Fitting a minibinder to a response regulator receiver domain

A tyrosine sits on a helix of the receiver domain from an Acidimicrobiaceae response regulator, in a site it shares with methionines, leucines and a number of charged residues. An 81-residue minibinder meets this site with two helices. All structures and binding effects described here are computed rather than measured, and they may be mistaken.

The target sequence is: MIVSDSTETRAEIASHLSLIEVQIIEVASGKDVRSYVERHEPDLVISDMQVGSMGGYAIVMDLRLEESGGRQGHTPVLLLLDRRADVFLARRCRAEGYLVKPISGIRLRKAVAALLEGRTFEDSAFRPIETSAR

The starting binder is: QQLLPEDEGYTKEEAKEVFEMMVEEFYELYENWKKSKDKKEKRRYKELMKAEFKDIVDFAKEFGMEYLYEEELRELFRYLQ

Backbone model:
Amino acid sequence: MIVSDSTETRAEIASHLSLIEVQIIEVASGKDVRSYVERHEPDLVISDMQVGSMGGYAIVMDLRLEESGGRQGHTPVLLLLDRRADVFLARRCRAEGYLVKPISGIRLRKAVAALLEGRTFEDSAFRPIETSAR
Amino acid sequence: QQLLPEDEGYTKEEAKEVFEMMVEEFYELYENWKKSKDKKEKRRYKELMKAEFKDIVDFAKEFGMEYLYEEELRELFRYLQ
């Protein structure tokens, strides 16, 4: 499932994924994601962090509420990030992976493969600081 | 304790940016609540607002920002009523 309010972004991501055998569902609005996941039961959600009506942080929180309530199985989320603050939010909401824009097809396919196998993916372009808080 | 999004150059100003982003998401959920025509959807957006508020409060406590943003946190709480 691809979530972005940008038609160009959805088309770019879908093009990168055309090289692998996946079924694609496009969602243009963040507020619609939970209902689409409930209906279609996708194996993975790929979402912009900044998407209209409901950002990626809230999308993950919404899906996790359904999972903790026993109403859905676990749906891994890959977030597409623009800023450093987005990395912190991606980790705090416990998204399974993130990629920093601009997105390369190679990195996207690696991240998708990892998340479909139940692994996580953190983009090497933004690595979390390993030092302790002071 | 959880870690800040610390990279070289991360500051208290960046923690404020994260706080402000979380508050913006809260108000976006509130707008969805206002626009929602379905009672199940409205109840769901309220649940998300409560979860986001808890996260915002927890973040503020973790970074010693609770008193600095006391009025903002009270305002968000009113929206949960």

That tyrosine is the target's Y57. Each mutant carries replacements in the binder and is compared with the template, the best design so far.

What does N32L+R44H do? Predicted affinity stays about the same. In the first helix, N32 hydrogen-bonds to the backbone of target S53, whereas leucine rests against K31, S53 and M54. In the second, R44 forms salt bridges with target D62 and E66 but lies near the like-charged R34 and R71. Histidine gives up the bridges and hydrogen-bonds to R34 and D62, so the losses and gains may cancel.

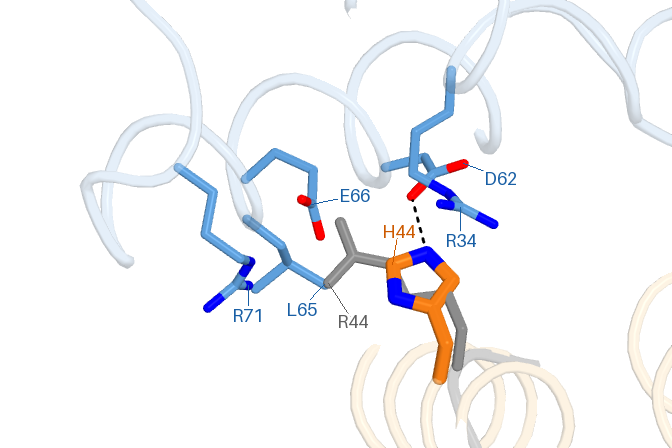
R44H beside target R34, D62 and E66, with the old side chain in gray, the new one in orange and target residues in blue. Only one of the repeated predictions is pictured each time, with dashes for its possible hydrogen bonds; the discussion ignores those that don't recur across predictions.

And E8K+N32L+R44H? This too is expected to leave affinity essentially unchanged. Binder loop position 8 only grazes target R84 and I129 with either charge. L32 again meets the target's K31 and M54, and H44 hydrogen-bonds to its D62. The starting design remains the template.

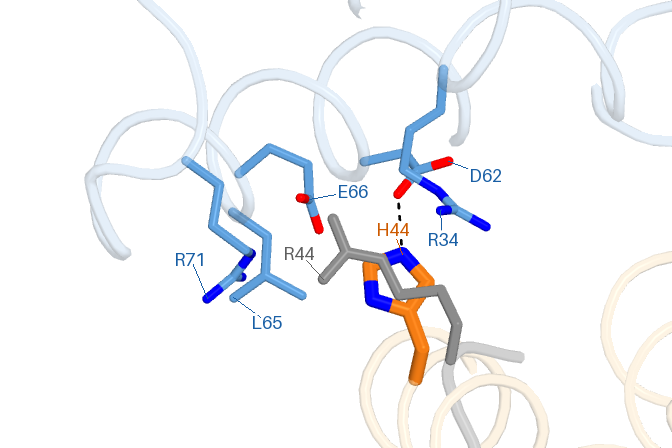
R44H with target R34, D62, L65 and E66.

Does E6Q matter? The complex is predicted to be about as stable as before. Neither glutamate nor glutamine at this loop position makes lasting contact with the target, so the charge has little to act on.

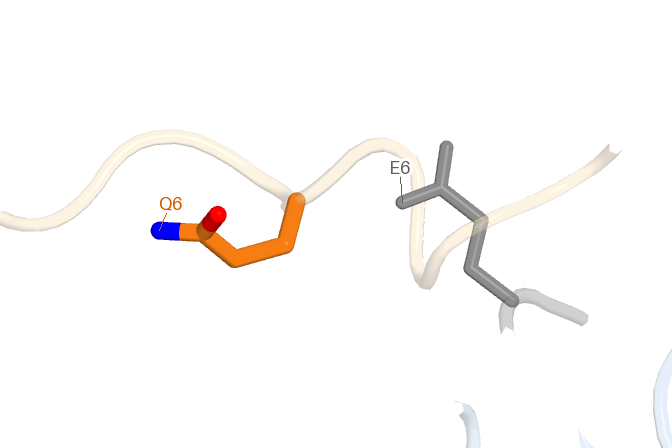
E6Q, with the old binder laid onto the new pose and no target residue near enough to draw.

How does M22L+E25D+F63E fare? It is expected to enhance affinity, and it becomes the template. M22 in the first helix touches target L89, while leucine reaches both L89 and Y57, plausibly a better hydrophobic fit. The shorter D25 loses glutamate's hydrogen bond to the target's A58 backbone and only brushes Y57. In the second helix, E63 abandons the contact that phenylalanine made with target F88. The binder also shifts on the target, and no single replacement can take the credit.

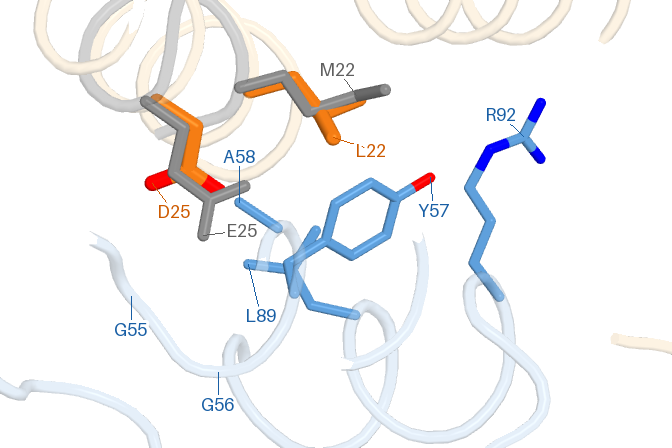
M22L+E25D near target Y57, A58 and L89.

What about P5L+M21D? This pair is predicted to destabilize the complex. Loop position 5 stays clear of the target either way. Binder M21, in the first helix, lies against target R83, A85, D86 and L89. Aspartate gains a salt bridge with R83, but it puts a negative charge beside D86 and offers L89 less hydrophobic surface, which probably outweighs the bridge.

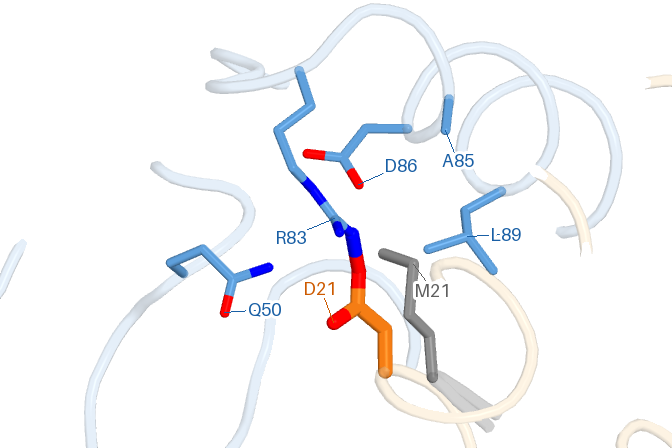
M21D among target R83, A85, D86 and L89.

Does E6D make a difference? No real change in affinity is expected. Like the glutamate it replaces, this loop aspartate finds no regular partner on the target.

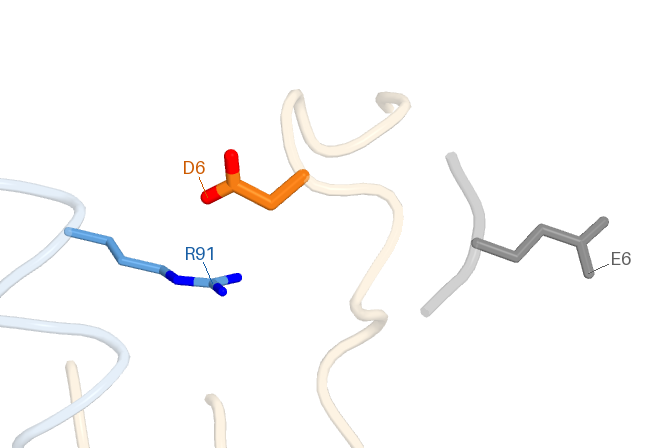
E6D near target R91, with the old binder laid onto the new pose.

What happens with L4Q+R44K+E47D? Affinity is expected to fall sharply, and the binder can no longer be placed reliably. In the template, loop residue L4 touches target I129, R44 bridges D62 and E66, and E47 in the second helix leans on L65. Lysine and aspartate keep the original charges but change reach and shape, while glutamine makes position 4 polar. Which change does the damage is unresolved.

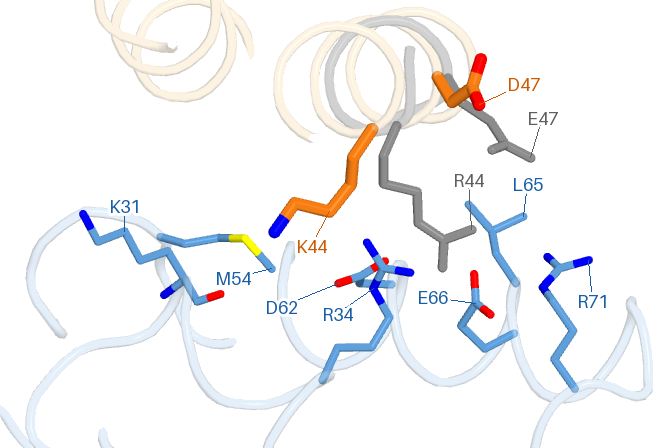
R44K+E47D with target R34, D62, L65 and E66.

What does L48Y do by itself? It is predicted to destabilize the complex severely, leaving no dependable binding arrangement. Binder L48 sits in the second helix against target M61 and D62. The likely explanation is that this space accommodates a leucine but not a long, rigid aromatic ring.

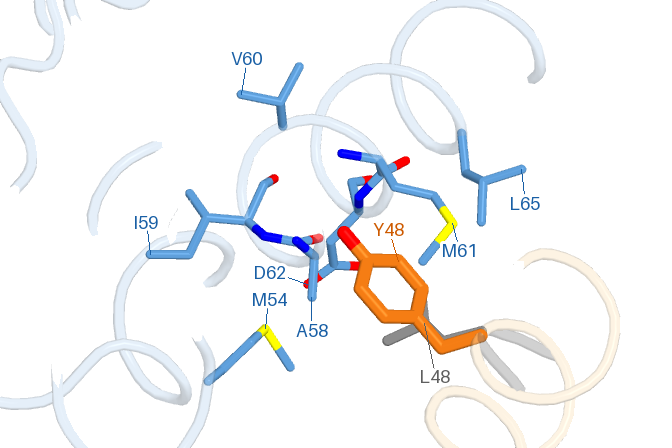
L48Y laid onto the earlier design's pose, near target A58, M61, D62 and L65.

How about E28Q+R44F? A large reduction in affinity is expected, and the binder's position becomes uncertain. E28 in the first helix touches target S53 and hydrogen-bonds to the G55 backbone, something glutamine could also do. Phenylalanine at 44, however, offers neither charge nor hydrogen bonds to target D62 and E66. That makes it the likelier cause, though it is not tested alone.

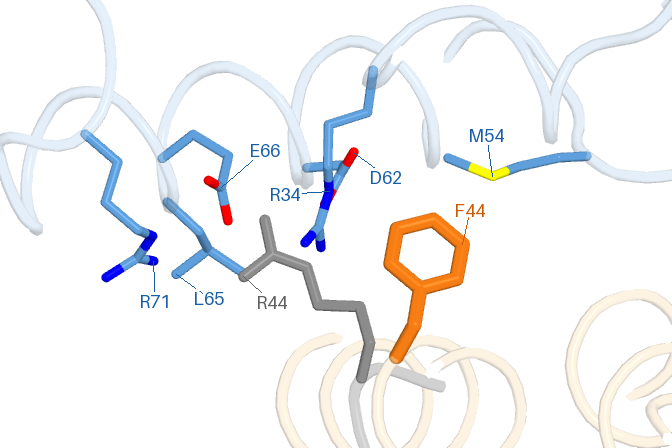
R44F facing target R34, D62 and E66.

What comes of L4N+E47V+D55I? The mutant is expected to reduce affinity. N4 loses leucine's contact with target I129, while V47 still reaches L65. In the second helix, isoleucine exchanges D55's hydrogen bond to target Y57 for contact with M61. The binder shifts, and its E28 and F59 part from the target's G55 backbone and R92, respectively. Losing the bond to Y57 may contribute, but the effects cannot be separated.

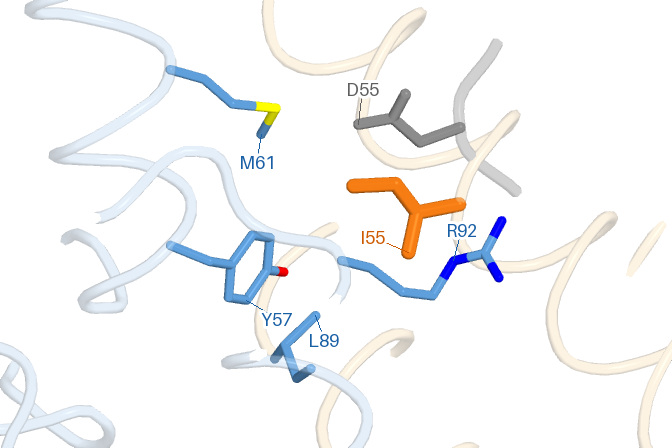
D55I with target Y57, M61 and R92.

What is the effect of E52M? It is predicted to stabilize the complex, and this mutant is the new template. Binder E52, in the second helix, presses a charged side chain against target Y57 and M61 without forming a salt bridge. Methionine keeps both neighbors and also touches A58. An uncharged, oily side chain presumably suits this patch because it is less costly to remove from water.

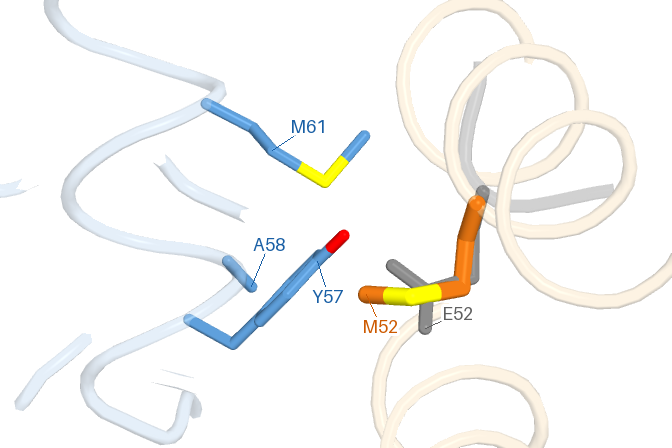
E52M against target Y57, A58 and M61.

Does E17Q change anything? Expected affinity hardly moves. Glutamate and glutamine at this first-helix position both touch target A85, a contact that needs no charge.

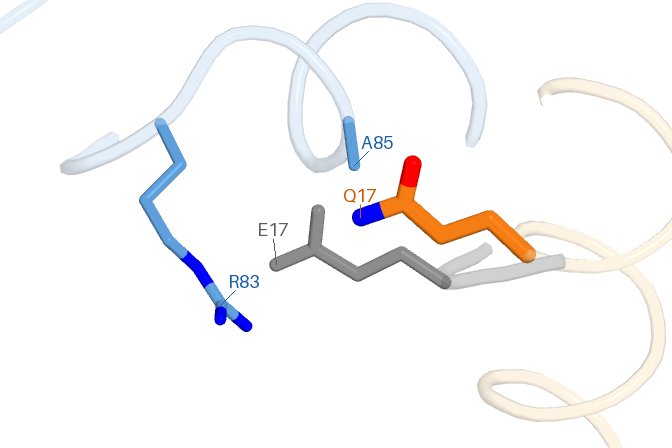
E17Q beside target R83 and A85.

And M52L? The predicted stability of the complex is much the same, so the template keeps methionine. Leucine covers target Y57 and M61 but misses A58. This suggests that hydrophobic character at binder position 52 matters more than reaching the alanine.

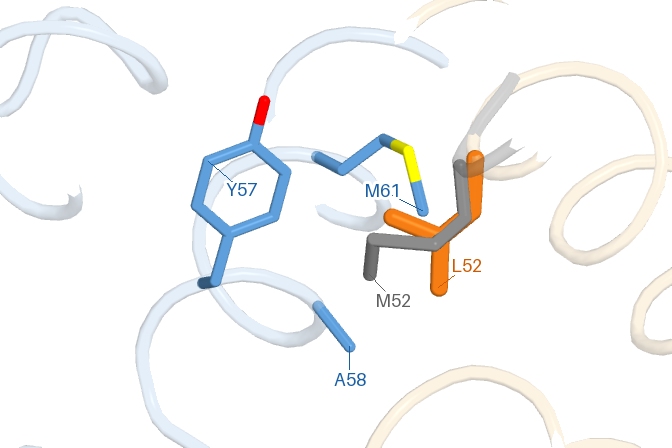
M52L with target Y57, A58 and M61.

What does V18M+E28Q bring? The pair is expected to enhance affinity, and both replacements enter the template. In the first helix, M18 keeps valine's contacts with target F88 and L89 while letting go of A85. Q28 still touches target S53 and hydrogen-bonds to the G55 backbone, but drops glutamate's bonds to the S53 and M54 backbone. Elsewhere, the backbone of binder G9 gains a hydrogen bond to target R84. These contacts do not clearly explain the gain or assign it to either replacement. Since Q28 is acceptable here, suspicion for the E28Q+R44F result falls further on the phenylalanine.

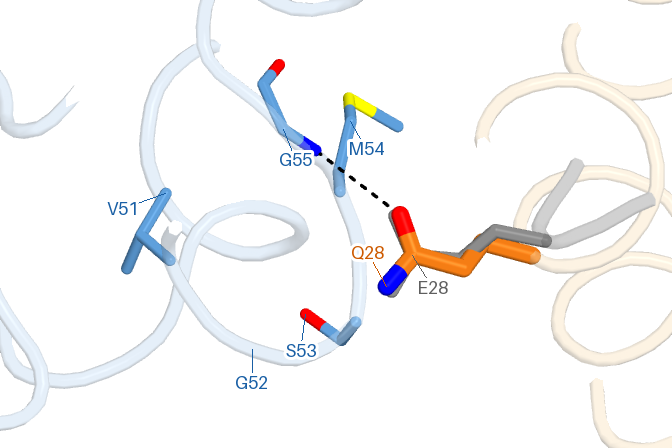
E28Q beside target S53, M54 and G55.

What does R44H do alone? It is predicted to neither stabilize nor destabilize the complex appreciably, and arginine stays. Histidine again trades the salt bridges to target D62 and E66 for hydrogen bonds to R34 and D62, while binder D55 picks up a salt bridge with target R92. Polar bonding to D62, common to both side chains, may matter more than a full positive charge.

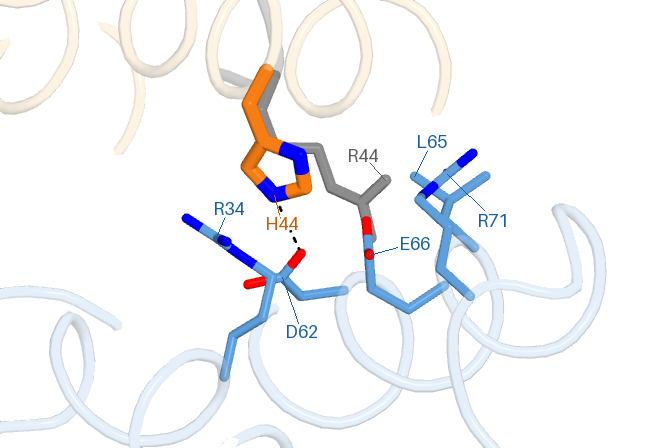
R44H near target R34, D62 and E66.

How does L29F+M52P turn out? It is expected to reduce affinity greatly, with no trustworthy placement of the binder. L29 in the first helix rests on target M54, where phenylalanine might be too bulky. Proline removes methionine's reach toward target Y57, A58 and M61 and tends to disrupt a helix from within. Either could be responsible.

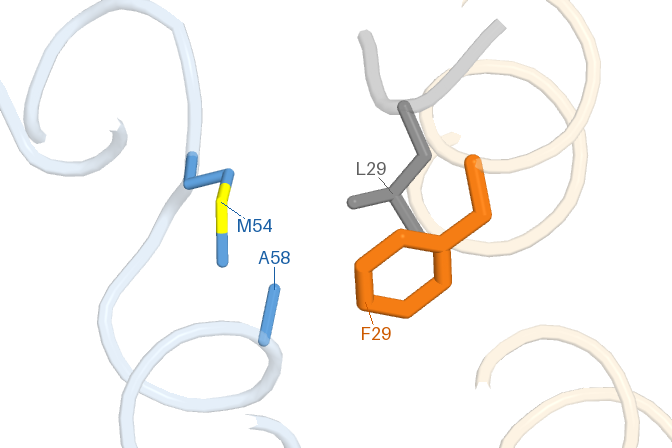
L29F next to target M54 and A58.

What about D25E, which restores the original residue? Affinity is expected to stay roughly level, and the template is retained. Binder D25 only skims target G55, Y57 and A58, while glutamate reaches far enough to hydrogen-bond to the backbone of G55 and Y57. The extra bonds bring no clear benefit, hinting that E25D was not the main source of the earlier gain.

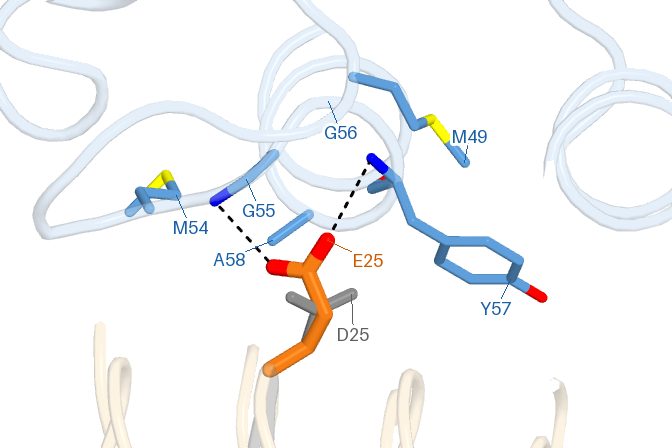
D25E alongside target G55, Y57 and A58.

The best design overall carries V18M+M22L+E25D+E28Q+E52M+F63E. It is predicted to form a far more stable complex than the starting binder, with a confidently modelled interface.

Its sequence is: QQLLPEDEGYTKEEAKEMFEMLVEDFYQLYENWKKSKDKKEKRRYKELMKAMFKDIVDFAKEEGMEYLYEEELRELFRYLQ

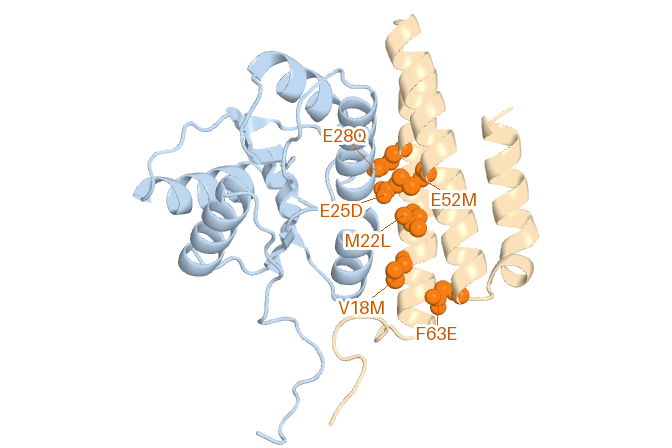
The whole final complex, with the target in pale blue, the binder in pale orange and side chains that differ from the start as orange spheres.

The predictions favor a binder that covers the target's hydrophobic surface with flexible, nonaromatic side chains. That means methionine or leucine at binder position 52 against target Y57 and M61, and leucine at 48 beside M61. In the best design, binder M18, M21 and L22 gather around target L89, and binder L29 meets target M54.

Around this core, the favored side chains are polar: arginine or histidine at binder position 44 for target D62, glutamine or glutamate at 28 for the target's G55 backbone, and aspartate at 55 for the target's Y57. Binder positions 6, 8, 17 and 25 tolerate the replacements tried.

The clearest things to avoid are tyrosine at 48 and glutamate at 52. Mutants with aspartate at 21, lysine or phenylalanine at 44, isoleucine at 55, phenylalanine at 29 or proline at 52 are also predicted to bind less well, though each of these appears only alongside other replacements.